Substitutions in a minibinder against ribosomal protein bL17

The target is the bacterial large ribosomal subunit protein bL17.

Target sequence: MRHQKAGRKLNRNASHRKAMFGNMVTSLIKHGRIETTEAKAKELRRFAEPTIAWAVRVAHIELKGRKQQTDDDKAKFVHAVRMARRVVKDKDALDKLFHEIGPGYLNRPGGYTRVLKTRHRRGDAAPMALVELLPGEVPKKKTAKKASKASAANKAKADAAGA

Starting binder sequence: NSFEVWPVGGYYVLFLEFDDEDGEDDDVAYLVGEVDPEGKPQREKLVEKVSEESNKLSKEELIEFVKKTAKELENQ

Folding the sequences together gives this model.
Amino acid sequence: MRHQKAGRKLNRNASHRKAMFGNMVTSLIKHGRIETTEAKAKELRRFAEPTIAWAVRVAHIELKGRKQQTDDDKAKFVHAVRMARRVVKDKDALDKLFHEIGPGYLNRPGGYTRVLKTRHRRGDAAPMALVELLPGEVPKKKTAKKASKASAANKAKADAAGA
Amino acid sequence: NSFEVWPVGGYYVLFLEFDDEDGEDDDVAYLVGEVDPEGKPQREKLVEKVSEESNKLSKEELIEFVKKTAKELENQ
């Protein structure tokens, strides 16, 4: 698809599409899965993956708790929240994203969703797909201490080189 | 201008949105308290104070007011 809108200051179609996919990302976060057309499923990942990545980027800060966070940590956390909110405009979904989903992907550098083709919809024969959040290691805030030891070992390995 | 306070992670986050629209990145967010079942009145007090001042202050002044007020309410 060609981009003819490079010379325009306002993109009404792009704003409408962003709102539609924002609602779909919100549903994906709330329910862990969403069924849609195959075409929309592919495009949905382009919105969902970066949005989830913001929460993952600050998941280590969220896991620290307020008393352990520096002012720099808090600034990074708020920035990530602001960026994700541009897509996810539902407070329950945004909270779940940063409190639960992001921490679950702490040791995953990307690829938080998968697309599974389903059957064609009866009637209009549209090719359908299921978009799911991949299972994460969700460290529940109550008792994730033993799991966090294993996660810390993986994190240290991932953080090694710096290259 | 508009503002909202949402619980996100372990915090309440205040979002400020400015109507001047020359930059989509003009939105500001600030941490305004720890999420606490007993902390609801502090959140509502912050929203009230910000609403009273929002039309009186410039963008920079409002941001500083929110930061100061949130700290004062958090410390009691």

Every structure and every effect on binding described here comes from computation, not from experiment.

(1) By the model's reckoning, the Gly9Ser variant is a stronger binder than the starting design, which has no reliable placement on the target. Ser9, in a binder loop, hydrogen-bonds to target Glu62 and the His99 backbone, rests against Phe77, and bonds through its own backbone to Asp95. These contacts may help settle the binder in one position. This variant becomes the working design.

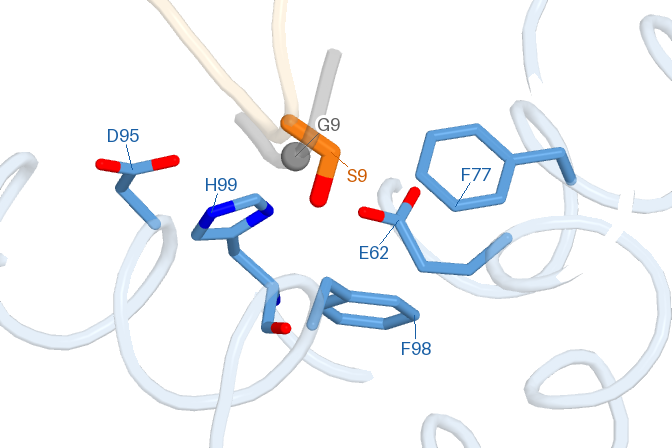
Gly9Ser, with the old residue in gray, the new side chain in orange and target Glu62, Phe77, Asp95, Phe98 and His99 in blue. Dashes in these pictures mark polar contacts in a single prediction; the discussion ignores those that don't recur across predictions.

(2) For Pro7Ala, the predicted effect on binding is neutral. Pro7, in the first strand, only grazes target Lys91 and Asp95, and alanine grazes just Asp95, so little appears to be at stake there. The hydrogen bond from binder Ser9 to target Glu62 disappears at no evident cost. The working design keeps proline.

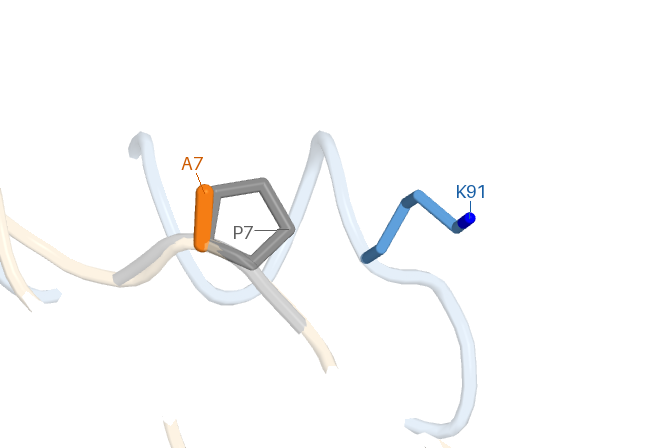
Pro7Ala beside target Lys91.

(3) With Ser9Gly+Gly10Tyr+Pro41Lys, the modelled association with the target improves. Position 9 gives up its side-chain contacts but keeps the backbone bond to target Asp95. Where Gly10 made a backbone hydrogen bond to target Arg66, tyrosine lies against Glu62, Gly65 and Arg66, plausibly covering more surface. Position 41, in the first helix, makes no lasting contact before or after. Elsewhere, binder Glu17 gains a salt bridge to target Lys89 and binder Asp27 a backbone hydrogen bond to target Arg82, while binder Tyr11 leaves target Arg66. No single substitution can be credited, and all three are carried forward.

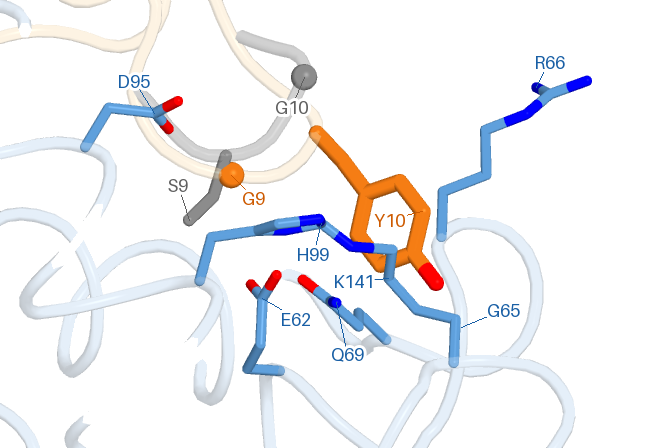
Ser9Gly+Gly10Tyr with target residues including Glu62, Gly65, Arg66 and Asp95.

(4) The Val13Ile variant is predicted to bind about as well as the working design. Val13, in the second strand, has no persistent target contact, whereas the longer isoleucine reaches target Phe77, Val78 and Val81. The added hydrophobic contact brings no clear benefit, and valine stays.

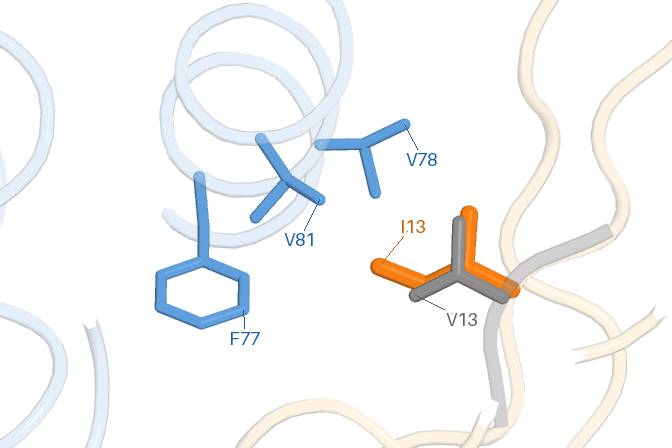
Val13Ile with target Phe77, Val78 and Val81.

(5) For Val28Glu, the computed verdict on binding is unfavorable. Both side chains at this third-strand position only brush target Arg82, and glutamate forms no salt bridge with it. Binder Arg43 now lies near target Lys91, a pairing of like charges that may contribute to the loss. The substitution is dropped.

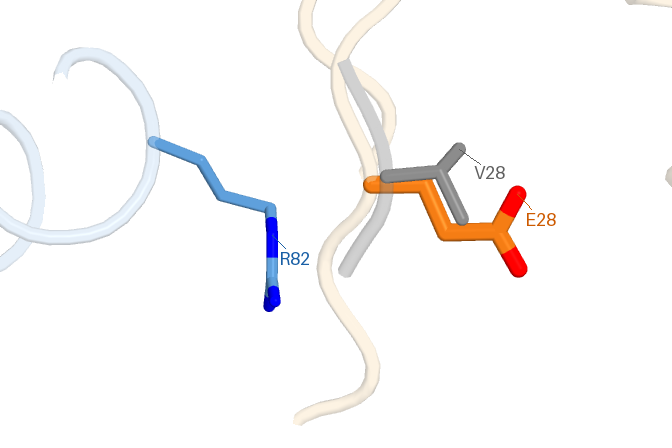
Val28Glu beside target Arg82.

(6) With Glu4Tyr+Pro7Ile+Asp27Glu, the predicted association deteriorates. In the first strand, Glu4's salt bridge to target Arg85 gives way to a glancing tyrosine contact, and Ile7 meets target Asn154 instead of skimming Lys91 and Asp95. In the third strand, Asp27 formed salt bridges with target Arg82 and Arg86; the longer glutamate keeps the backbone bond to Arg82 but pairs with Arg85. Binder Glu17 also loses target Lys89. Disruption of these charge pairs is a likely cause, and the working design is unchanged.

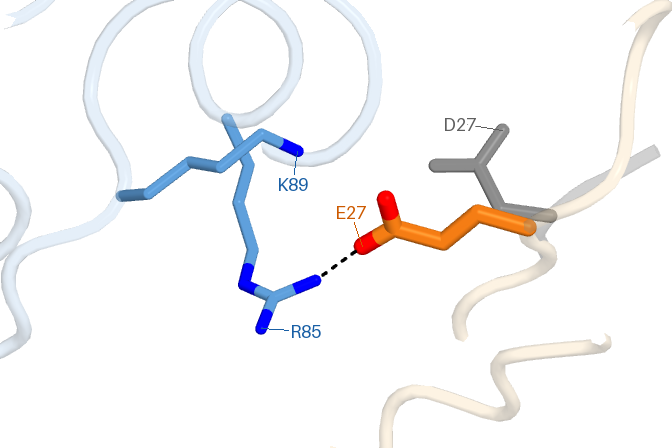
Asp27Glu with target Arg85 and Lys89, the previous binder superimposed on the new pose.

(7) By the model's reckoning, the Val28Tyr variant binds more strongly than the working design. Tyrosine, like valine, makes only marginal contact with target Arg82, so the contacts do not explain the gain. Tyr28 is carried forward.

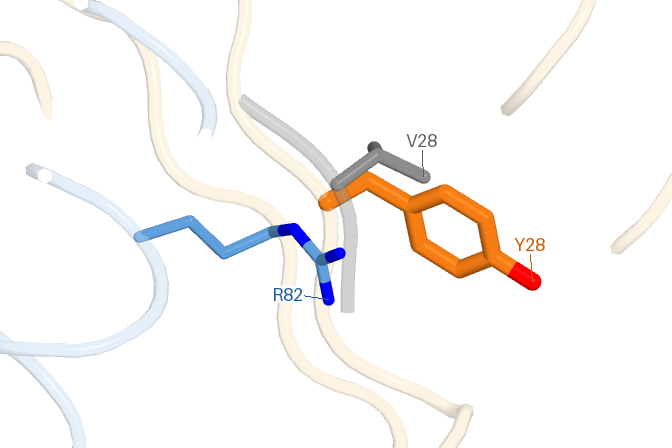
Val28Tyr beside target Arg82.

(8) For Ala29Trp, the predicted effect on binding is strongly unfavorable. Ala29, in the third strand, sits against target Arg82, and with tryptophan the binder can no longer be placed reliably. A space that suits a methyl group probably cannot accommodate an indole ring. Alanine is retained.

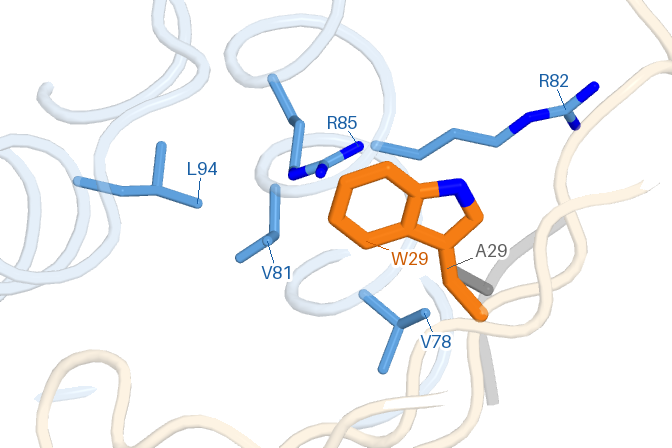
Ala29Trp with target Val78, Val81, Arg82, Arg85 and Leu94.

(9) With Trp6Gln, the modelled association weakens. Trp6, in the first strand, spreads across target Arg85, Lys89, Asp90, Lys91 and Leu94. Glutamine hydrogen-bonds to the Lys89 backbone but packs only against Lys91. New contacts from binder Phe15 to target Leu94 and from binder Glu34 to target Arg66 do not compensate. The broad indole likely suits the leucine and the aliphatic stems of the basic residues better, and it stays.

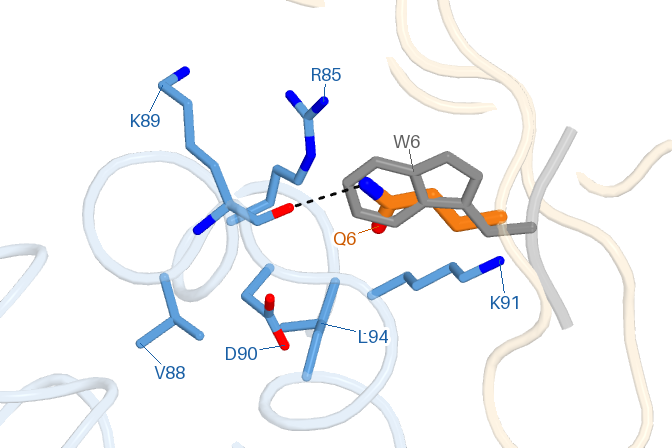
Trp6Gln with target Arg85, Val88, Lys89, Asp90, Lys91 and Leu94.

(10) The Trp6Gln+Val8Tyr+Ala29Tyr variant is computed to be a far weaker binder than the working design. It has no dependable pose, so only the former contacts can be read: those of Trp6 and Ala29, and the fit of first-strand Val8 against target Phe77, Val81, Leu94 and Phe98. Crowding by either tyrosine may add to the cost of losing tryptophan. None of the substitutions is kept.

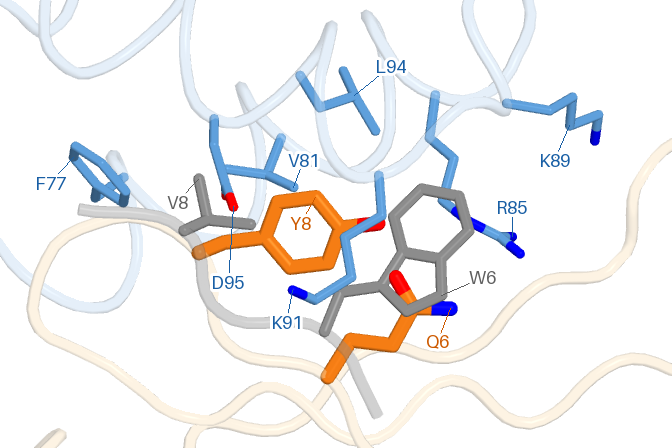
Trp6Gln+Val8Tyr with target residues including Phe77, Val81, Arg85, Lys91 and Leu94.

(11) For Pro7Lys+Tyr10Asp+Leu31Lys, the computed verdict on binding is unfavorable. Lys7 turns a faint contact with target Asp95 into a salt bridge. However, Asp10, though still against target Arg66, puts a negative charge near target Glu62, where the tyrosine ring lay. In the third strand, Leu31 leaned on target Lys74 and Val78; lysine loses Val78 and brings a positive charge beside Lys74. Binder Asp27 also stops packing against target Arg82, while binder Glu34 reaches target Arg66. Repulsion and lost packing plausibly outweigh the gains, and the set is discarded.

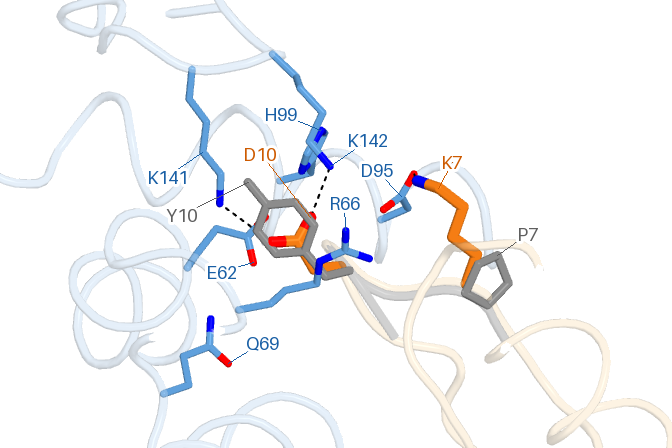
Pro7Lys+Tyr10Asp with target residues including Glu62, Arg66 and Asp95.

(12) With Val13Ile, now in the presence of binder Tyr28, the predicted association holds. Isoleucine again reaches target Val78 and Val81, where valine had no steady hold, but the pose shifts and binder Leu31 loses Val78. The changes may offset each other. The working design keeps valine.

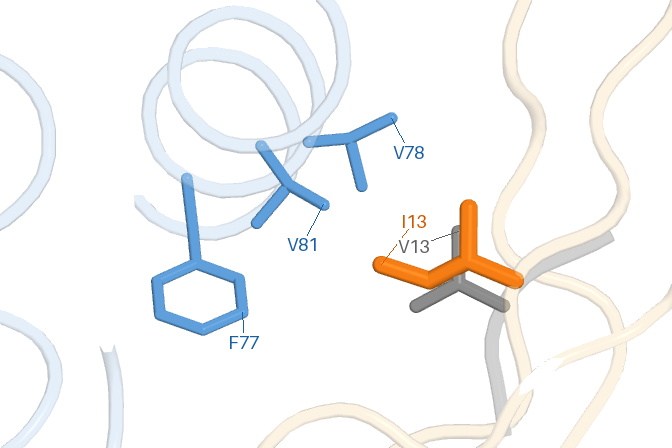
Val13Ile with target Phe77, Val78 and Val81.

(13) By the model's reckoning, the Trp6Ile variant is a weaker binder than the working design. Of the target patch that tryptophan covers, isoleucine retains only Lys91, and the binder shifts. Together with Trp6Gln, this suggests that position 6 needs a broad side chain and that hydrophobicity alone is insufficient. Tryptophan is retained.

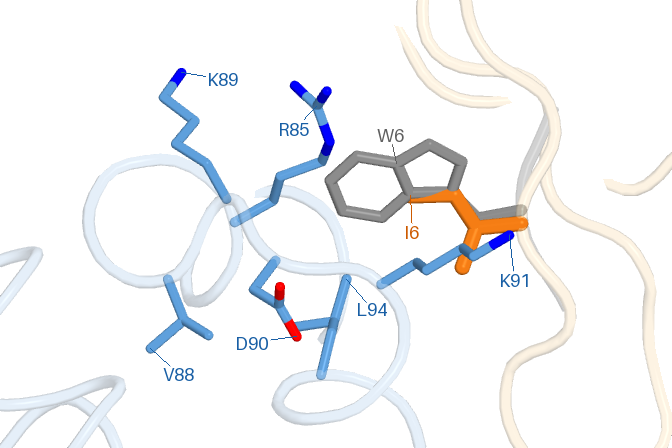
Trp6Ile with target Arg85, Val88, Lys89, Asp90, Lys91 and Leu94.

(14) For Trp6Tyr+Phe15His+Glu24Pro, the predicted effect on binding is strongly unfavorable. Tyr6 keeps target Arg85, Lys91 and Leu94 and adds a hydrogen bond to Arg85, but loses Lys89 and Asp90. In the second strand, Phe15 covered target Val81 and Arg85, whereas the more polar histidine meets Arg82 and Arg85. Loop position 24 has no stable contact in either form. Binder Tyr11 also separates from target Lys74 and Phe77, while binder Glu34 reaches target Arg66. Reduced nonpolar packing may be responsible, although proline could also strain the loop. The set is dropped.

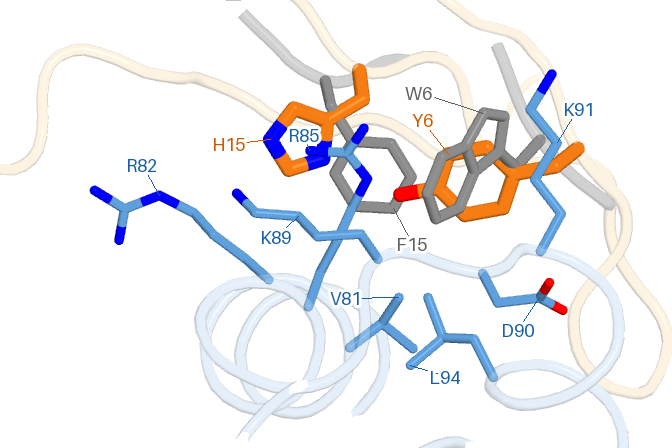
Trp6Tyr+Phe15His with target residues including Val81, Arg82, Arg85, Lys91 and Leu94.

(15) With Ala70Ile, the modelled association improves. Neither residue at this second-helix position engages the target consistently, so the contacts offer no explanation, though an effect on the binder's own packing is possible. Ile70 joins the working design.

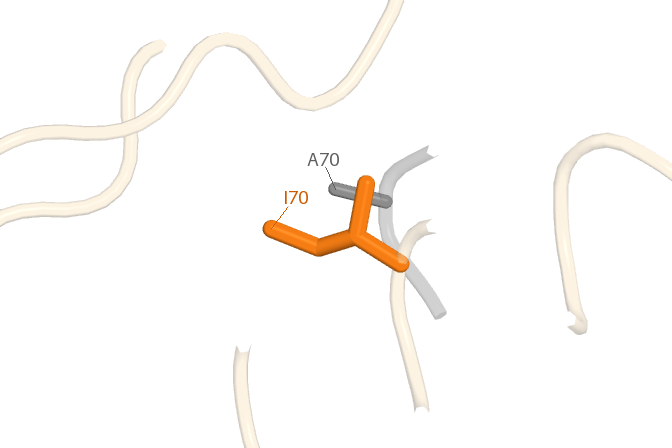
Ala70Ile, with no target residue near enough to be drawn.

(16) The Asp22His variant is predicted to be about as good a binder as the working design. Asp22, in a loop, forms a salt bridge with target Arg8, while histidine makes no lasting contact. That bridge appears dispensable, but the working design stays as it is.

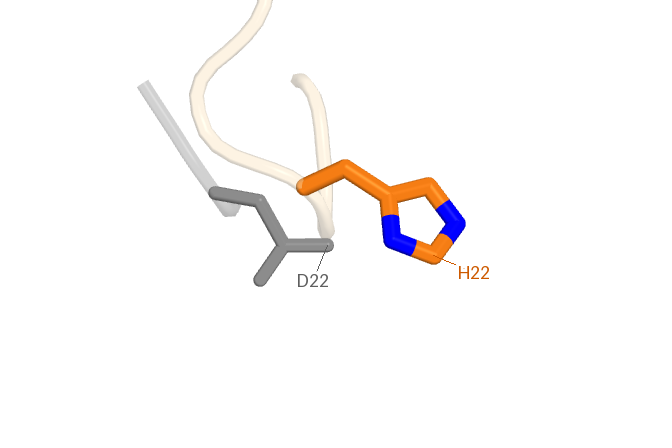
Asp22His, with the previous binder superimposed on the new pose and no target residue near enough to be drawn.

(17) For Val13Ile+Glu17Asp+Gln42Arg, the computed verdict on binding is favorable. Ile13 sits against target Val78 and Val81, where valine only skimmed Val78. In the same strand, Glu17 paired with target Arg85 and Lys89, and the shorter aspartate keeps only Arg85. Binder Glu4 loses its own bridge to that arginine. Position 42, in the first helix, has no steady contact before or after. Because Val13Ile alone was neutral in earlier backgrounds, the gain cannot be assigned to it, and the contacts do not settle the cause. All three substitutions are kept.

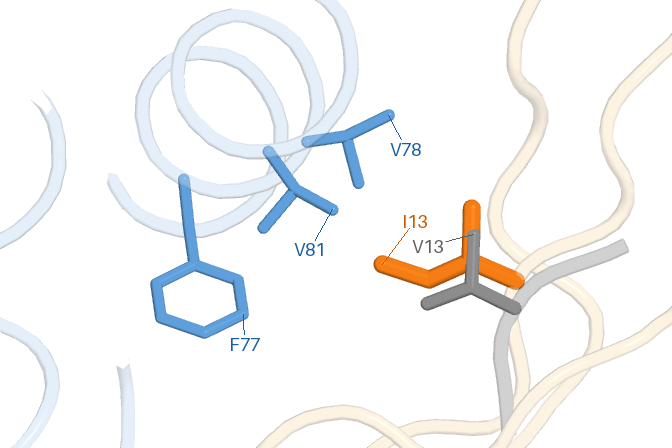
Val13Ile with target Phe77, Val78 and Val81.

Design 17 is the best overall, with a confidently modelled interface and predicted binding far better than at the start. It carries Gly10Tyr+Val13Ile+Glu17Asp+Val28Tyr+Pro41Lys+Gln42Arg+Ala70Ile.

Final binder sequence: NSFEVWPVGYYYILFLDFDDEDGEDDDYAYLVGEVDPEGKKRREKLVEKVSEESNKLSKEELIEFVKKTIKELENQ

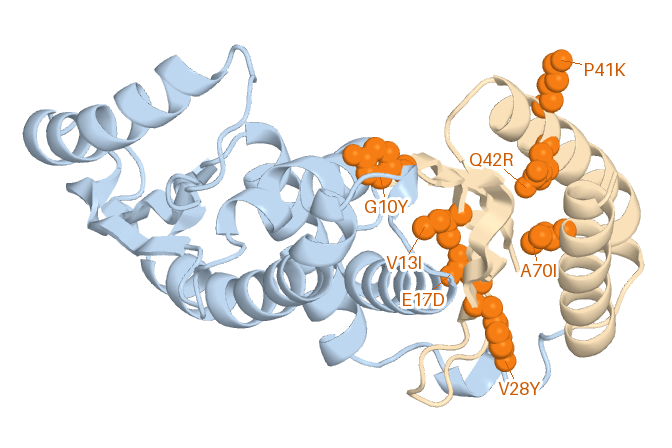
The final complex, with the target in pale blue, the binder in pale orange and the side chains that differ from the start as orange spheres.

The predictions favor a binder whose strands present a nonpolar face to the target's helices. Binder Val8, Ile13, Phe15 and Leu31 together cover target Phe77, Val78, Val81 and Phe98. Position 6 does best with tryptophan, spanning the target patch around Arg85, Lys91 and Leu94, and position 29 appears to need a small side chain against target Arg82. Binder Gly9 bonds through its backbone to target Asp95, while the aromatic Tyr10 lies against target Glu62, Gly65 and Arg66, and Tyr11 against target Gln69, Lys74 and Phe77.

Around this face, the predictions favor acidic binder residues opposite basic target residues: Asp17 with Arg85, Asp25 with Lys18 and Arg86, Asp27 with Arg82 and Arg86, and Glu34 and Asp36 with Arg66. Binder Tyr28 and Ile70 are also preferred, for reasons the contacts do not reveal. The predictions disfavor smaller residues at binder position 6, bulk at 29 and glutamate at 28. On the weaker evidence of combined substitutions, they also argue against bulk at 8, a polar ring at 15, disturbing the salt bridges of Asp27, and placing like charges beside target Glu62 or Lys74.